# Shaping a minibinder against an Aeromonas DUF2489 protein

The target is a DUF2489 domain-containing protein from Aeromonas, possibly just one domain of it. Its binding site is mostly helical, with a short loop and a mix of hydrophobic and charged side chains.

Target sequence: MEVITTILGTALGGIIGYFFSRLQWKKVLKHEESAYKLERKRKLAELSYEIIEYIRDYYCNSKVMNIGEFMACMSGRNPMKKILAIVVTSTPEFSGEIDVLKKHIDQMMGPDYPVSEEKYRAALDAANQFGRNVTSYIKHHY

The starting minibinder has 66 residues: SAAEIAKHLQQLPGYFTPEEVEKAAEKIYKVAGGMSEEDVLEILKKMPELKLIALVQLALEVDDDD

The predicted pose of the binder on its target:
């Protein structure tokens, strides 16, 4: 049991680590660790504006498009994937905030159509709070 | 072939287009060299959703070697 769990955990970390190394190994070698981490947090701040914009578009488009047009329009646009890639690899201190944000976005993106105004407001509030947390962190530590 | 990996990754609704899923599946399978597709799929099935989304995004951001 423990040997199998260890092998699976090692393979999982290896796959993620491989892609992270391919993307960032040259940049990490050029920068001090703290400068790199700051740049990643600044990118999270930029993405917080993108996710707010996505949440608003998601809600507003659901009120004016039929569901077929809506699904085609919104497919692949969720910026949460970019935020997750940064938090998992570079800024794990935001893992708790990301869990909360993802939960609310996924609830907004649930089966209700048009999108629930209550779930939209909860997702928007969570995104604004995430942006404030990242921005405050940068201001406080730099 | 990475068809079964791609089929599993399509369960991440709203995050990736079908084209992105197929491309990511191929890259993940290529990286896992020496492992069967079935073994890779077993690992991915045990991965928390947050990490799986991050993995797919990272795979898509890697430039092709060729």
């Amino acid at each position: 049991m423990e040997v199998i769990t260890t092998i699976l955990g090692t393979a999982l970390g290896g796959i993620i680590g491989y892609f992270f190394s391919r993307l960032q190994w040259k940049k990490v070698l050029k920068h001090e660790e703290s400068a790199y981490k700051l740049e990643r947090k600044r990118k999270l701040a930029e993405l917080s504006y993108e996710i707010i914009e996505y949440i608003r578009d998601y809600y507003c488009n659901s009120k004016v498009m039929n569901i077929g047009e809506f699904m085609a329009c919104m497919s692949g646009r969720n910026p949460m994937k970019k935020i997750l890639a940064i938090v998992v690899t570079s800024t794990p201190e935001f893992s708790g905030e990301i869990d909360v944000l993802k939960k609310h976005i996924d609830q907004m993106m649930g089966p209700d159509y048009p999108v629930s105004e209550e779930k939209y407001r909860a997702a928007l509030d969570a995104a604004n709070q995430f942006g404030r947390n990242v921005t405050s962190y940068i201001k406080h530590h730099y | 072939s990475a068809a079964e990996i791609a089929k599993h990754l399509q369960q991440l609704p709203g995050y990736f287009t079908p084209e992105e899923v197929e491309k990511a599946a191929e890259k993940i399978y290529k990286v896992a060299g020496g492992m069967s597709e079935e073994d890779v799929l077993e690992i991915l099935k045990k991965m928390p959703e947050l990490k799986l989304i991050a993995l797919v995004q990272l795979a898509l951001e890697v430039d092709d070697d060729d």

All structures and outcomes here come from computational predictions of the interface, not from measurements. Each step edits the binder and is compared with the baseline, the best design so far.

## 1. Leu50Thr

What does Leu50Thr do in helix 4, where leucine rests against target Leu84 and Lys102? It is predicted to strengthen binding and is kept. Threonine retains both contacts, and its smaller, partly polar side chain may better suit this half-charged spot.

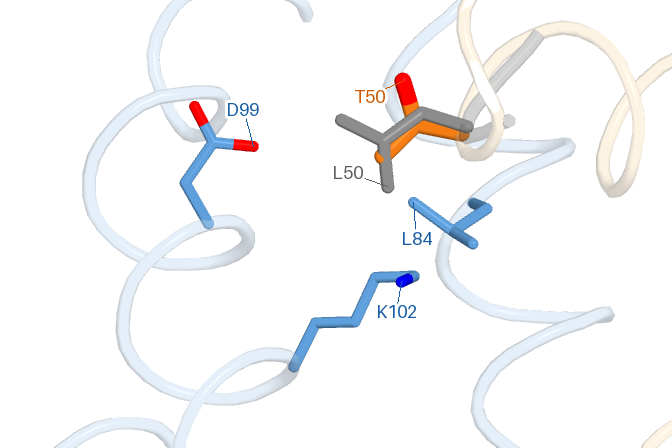
Leu50Thr beside target Leu84, Asp99 and Lys102, with the old side chain gray, the new one orange and target residues blue. Dashes in these pictures mark polar contacts in a single prediction; the text follows the consensus of the predictions, so the two can differ.

## 2. Leu55Asn

How does Leu55Asn fare, given that leucine touches target Ile15, Ile16 and Phe19? The prediction is essentially unchanged, and the baseline stays. Asparagine keeps only Ile16, but binder Leu58 picks up target Phe19, perhaps compensating.

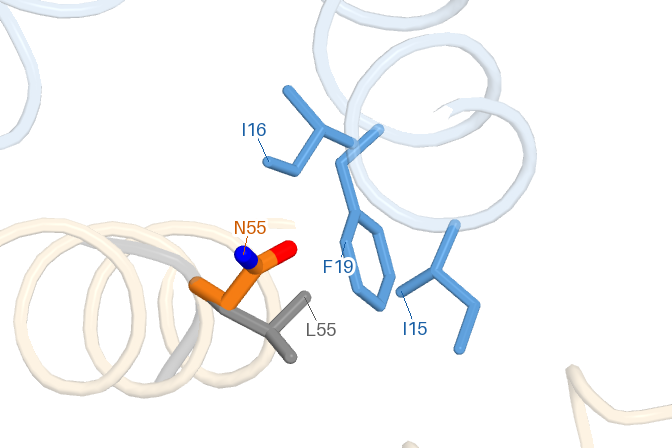
Leu55Asn with target Ile15, Ile16 and Phe19.

## 3. Leu58Val, Glu61Val and Val62Trp

Binder Leu58, Glu61 and Val62 all touch target Leu23; Leu58 also meets target Ala85 and Thr89, and Val62 target Phe19 and Arg22. What follows from Leu58Val, Glu61Val and Val62Trp together? The variant underperforms badly in silico, with no reliable placement. Tryptophan may crowd the site, though no edit can be singled out.

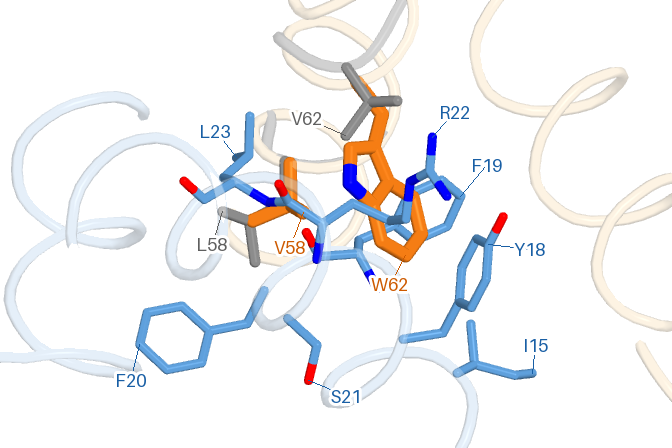
Val62Trp and Leu58Val overlaid on the earlier pose, near target Phe19, Arg22 and Leu23.

## 4. Phe16Asn

What happens when Phe16Asn removes a binder loop's aromatic ring from target Lys81? The design is predicted to bind worse. Asparagine only grazes Lys81, probably offering its long side chain too little surface.

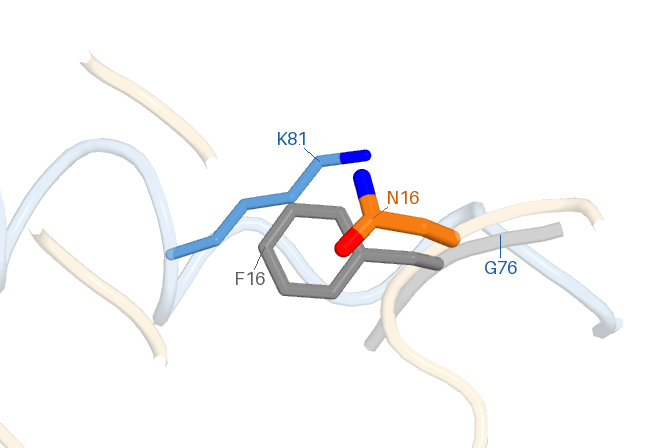
Phe16Asn beside target Gly76 and Lys81.

## 5. Glu20Trp, Ile43Leu and Val62Ser

Binder Glu20 forms a salt bridge with target Lys81, Ile43 meets target Leu8 and Leu12, and Val62 touches target Phe19, Arg22 and Leu23. How do Glu20Trp, Ile43Leu and Val62Ser fare together? They come out far behind in the prediction, leaving the binding mode uncertain. Removing the salt bridge may contribute, but the effects cannot be separated.

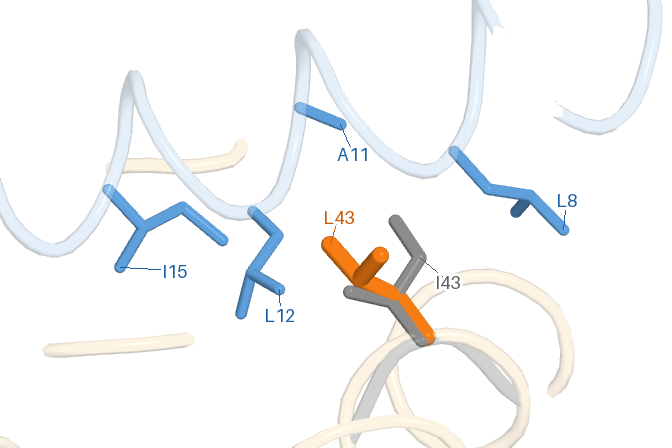
Ile43Leu overlaid on the earlier pose, with target Leu8, Ala11, Leu12 and Ile15.

## 6. Leu58Arg

What does Leu58Arg do where leucine contacts target Leu23, Ala85 and Thr89? Predicted binding stays about level, so the baseline stands. The binder shifts, and arginine lies against target Phe20, Leu23 and Ala85. Its long hydrocarbon stem may stand in for leucine.

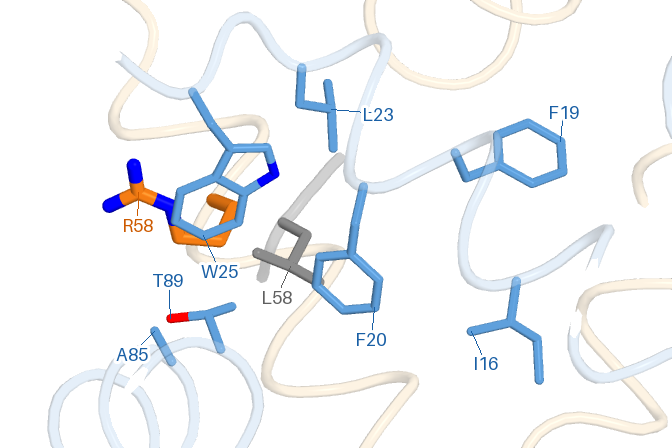
Leu58Arg among target Phe20, Leu23, Ala85 and Thr89.

## 7. Ala54Lys

Binder Ala54 sits against target Leu84 and Val88, so what does Ala54Lys bring? It is predicted to weaken binding sharply. No dependable complex emerges, suggesting that a long, charged side chain fits poorly against this hydrophobic patch.

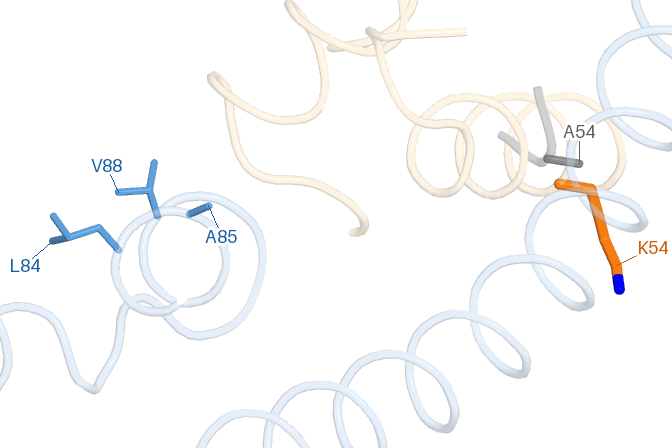
Ala54Lys with target Leu84, Ala85 and Val88.

## 8. Ile53Glu

How does Ile53Glu fare where isoleucine leans on target Lys81 and Leu84? The variant is predicted to bind far worse and cannot be placed with confidence. Despite nearby lysines, trading hydrophobic packing for a partly buried charge probably costs too much.

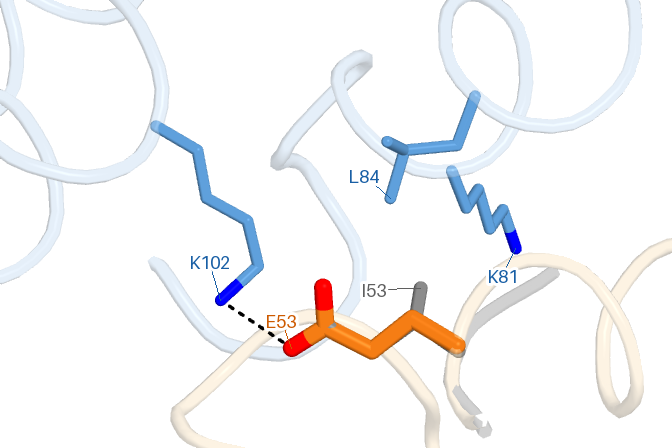
Ile53Glu near target Lys81, Leu84 and Lys102.

## 9. Pro13Trp, Val62Ala and Asp63Glu

In the binder's loops, Pro13 skims target Met109, Val62 touches target Phe19, Arg22 and Leu23, and Asp63 has no stable partner. What do Pro13Trp, Val62Ala and Asp63Glu do together? They outperform the baseline in silico, and all carry forward.

Trp13 lies against target Met71 and Ser75, with backbone hydrogen bonds to Ser75 and Gly76. Ala62 keeps only target Phe19, while Glu63 gains a salt bridge with target Lys26 and a backbone hydrogen bond to Arg22. Binder Asp65 also engages target Tyr18 and Arg22. Better anchoring of both loops may explain the joint gain.

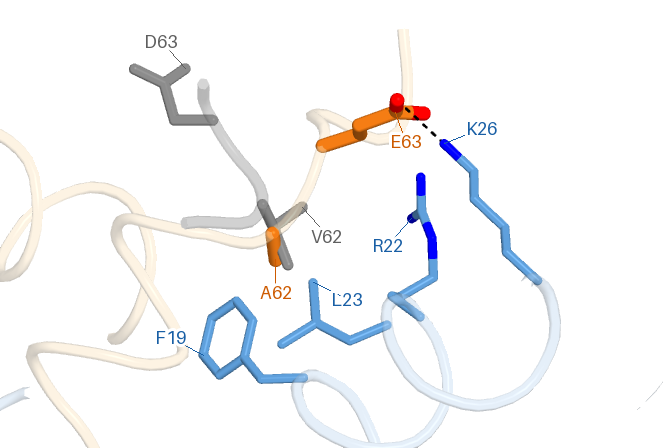
Val62Ala and Asp63Glu with target Phe19, Arg22, Leu23 and Lys26.

## 10. Leu55Ile

What does Leu55Ile change where leucine meets target Ile15, Ile16 and Phe19? It comes out ahead in the prediction and joins the baseline. Isoleucine exchanges Phe19 for target Leu12, and binder Lys51 reaches target Val88. Since asparagine makes little difference here, shape probably matters more than hydrophobicity alone.

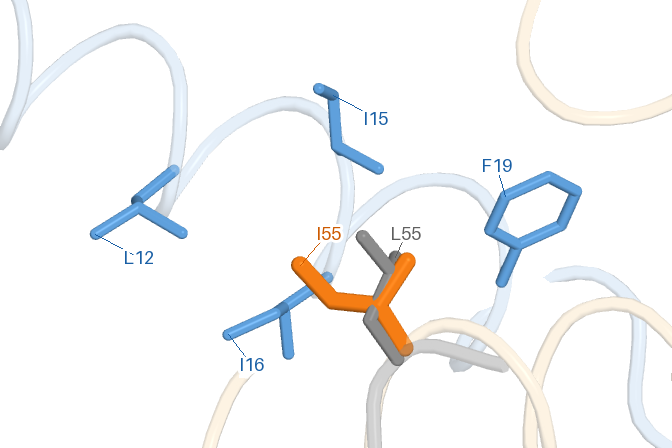
Leu55Ile among target Leu12, Ile15, Ile16 and Phe19.

## 11. Ala59Leu

Binder Ala59 rests on target Phe19, so how does Ala59Leu fare? It is predicted to weaken binding. Leucine hardly contacts that ring, and binder Lys27 and Ala62 lose it, suggesting that the extra bulk disturbs neighboring packing.

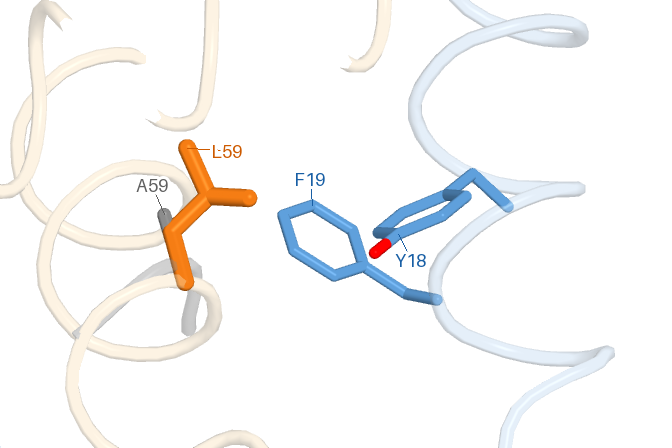
Ala59Leu beside target Tyr18 and Phe19.

## 12. Glu49Ala

Binder Glu49 forms a salt bridge with target Lys102 but lies near the like-charged target Asp106. What is the net effect of Glu49Ala? The design underperforms by a wide margin in silico. Alanine scarcely reaches Lys102, so the bridge seems to outweigh any repulsion.

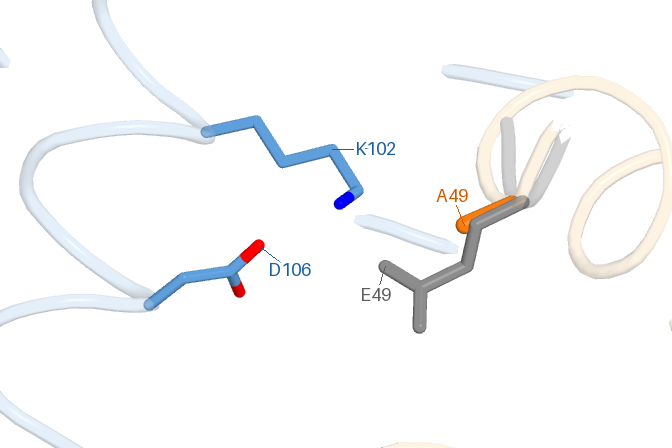
Glu49Ala with target Lys102 and Asp106.

## 13. Phe16Leu

How does Phe16Leu affect the spot where phenylalanine lies along target Lys81? Predicted binding weakens greatly. Leucine only brushes Lys81, and binder Ile43, Lys46 and Met47 also lose contacts. Hydrophobicity alone apparently cannot replace the flat ring.

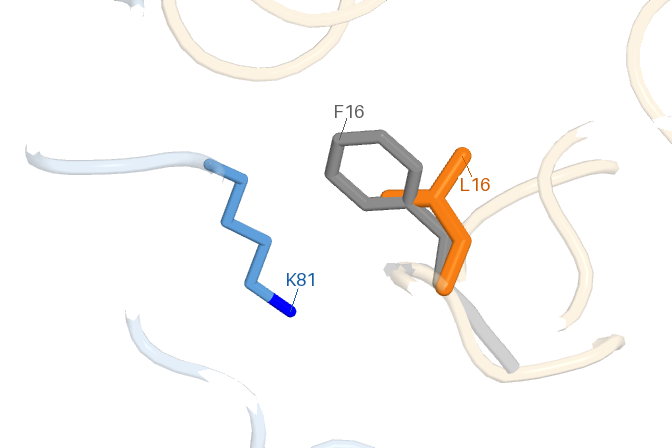
Phe16Leu beside target Lys81, with the old binder overlaid on the new pose.

## 14. Phe16Gly

What if Phe16Gly removes the side chain touching target Lys81 altogether? The variant falls far behind in the prediction, with no trustworthy bound arrangement. Glycine offers no ring for packing and may also loosen the loop.

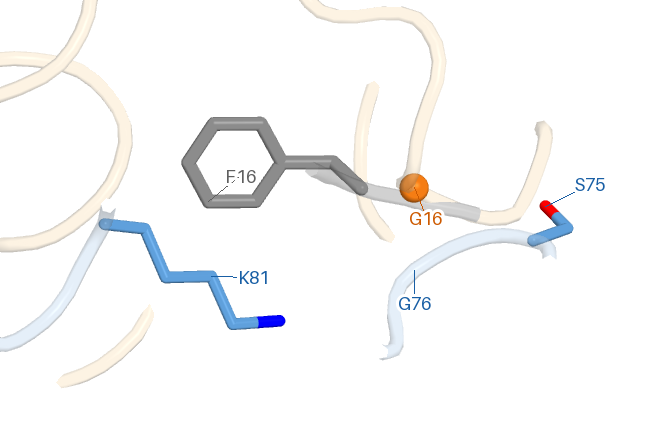
Phe16Gly overlaid on the earlier pose, near target Ser75, Gly76 and Lys81.

## 15. Ala62Val

Binder Ala62 now touches target Phe19 and Arg22, so what happens when Ala62Val restores the original residue? The design is predicted to bind worse. Valine regains target Leu23, but binder Glu63 and Asp64 lose backbone hydrogen bonds to target Arg22. Alanine may let the tail settle closer.

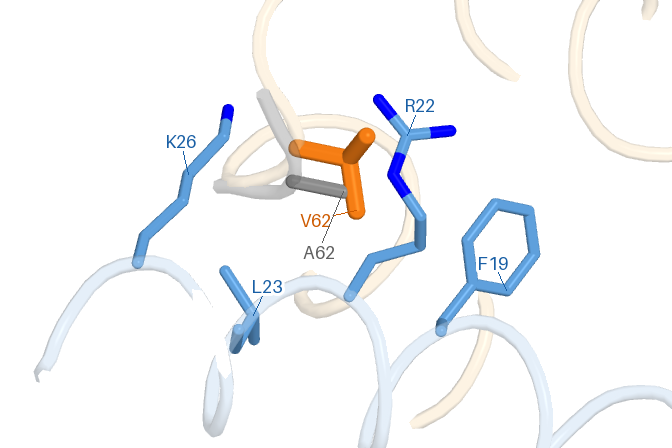
Ala62Val with target Phe19, Arg22, Leu23 and Lys26.

## 16. Leu58Glu

What does Leu58Glu do where leucine contacts target Phe19, Leu23, Ala85 and Thr89? It underperforms heavily in silico. Glutamate forms a salt bridge with target Arg40, but the binder shifts, and its Trp13 and Gly14 lose backbone hydrogen bonds to the target loop. Unlike arginine, glutamate may be too short to hold its charge clear of the hydrophobic surface.

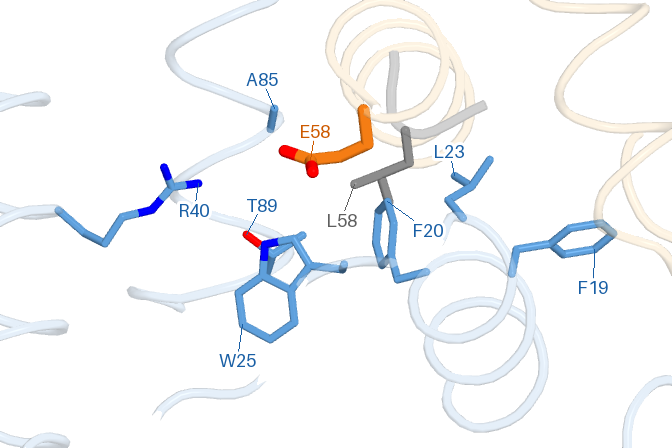
Leu58Glu among target Phe20, Leu23, Arg40, Ala85 and Thr89.

## 17. Phe16Gln

How does Phe16Gln fare, putting an amide where the ring meets target Lys81? The design is predicted to bind much worse. Glutamine makes only glancing contact with target Ser75, Gly76 and Lys81, again pointing to the missing ring. The contacts do not explain why asparagine costs less.

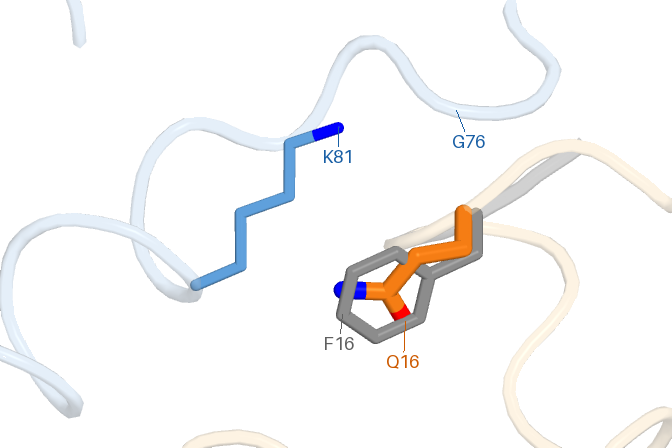
Phe16Gln beside target Gly76 and Lys81.

## 18. Val21Ala

What comes of Val21Ala in helix 2, where valine has no lasting target contact? It is predicted to strengthen binding and is kept. Alanine has no steady target partner either, so the contacts leave this gain unexplained.

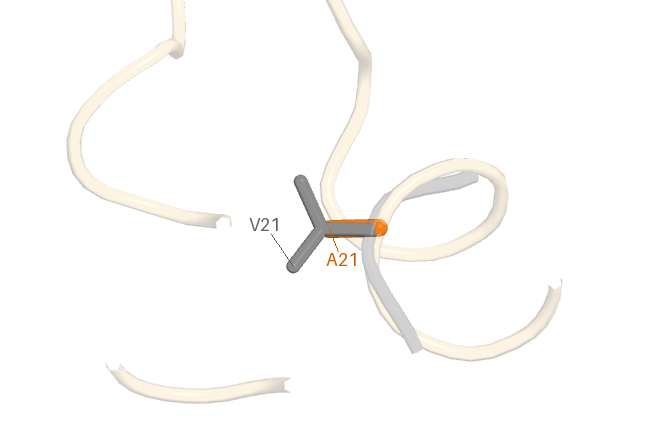
Val21Ala, with no target residue close enough to draw.

## What this target wants from a binder

The best design combines Pro13Trp, Val21Ala, Leu50Thr, Leu55Ile, Val62Ala and Asp63Glu. It has a confidently modelled interface and is predicted to bind far better than the start.

Final sequence: SAAEIAKHLQQLWGYFTPEEAEKAAEKIYKVAGGMSEEDVLEILKKMPETKLIAIVQLALEAEDDD

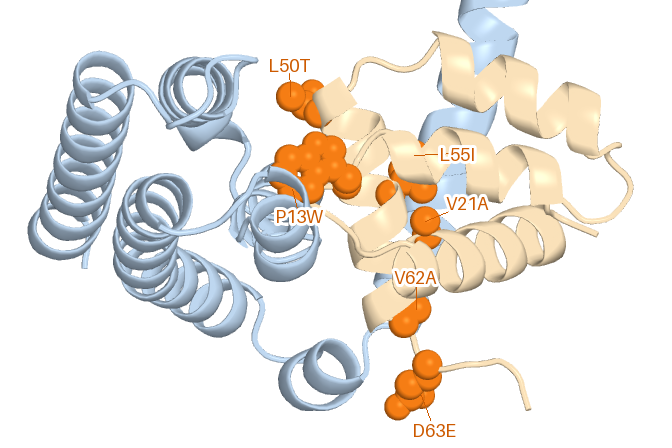
The final complex, with the target pale blue, the binder pale orange and side chains that differ from the start as orange spheres.

The predictions favor a mostly hydrophobic face on binder helix 4. Ile53, Ala54 and Leu58 cover the target helix from Lys81 to Thr89, while Ile55 meets target Leu12, Ile15 and Ile16. Beside target Lys102, they favor an acidic Glu49 and a compact Thr50 on the binder. Near target Phe19, alanine is preferred at binder positions 59 and 62.

Outside this core, the binder's aromatic Phe16, against target Lys81, outperforms every replacement tried in silico. Binder Trp13 and Glu63 appear to anchor the flanks, though neither is tested alone, and Ala21 is favored for unclear reasons.

The predictions argue against glutamate at binder positions 53 and 58, lysine at 54, added bulk at 59 and 62, and removing either the Phe16 ring or the Glu49 charge.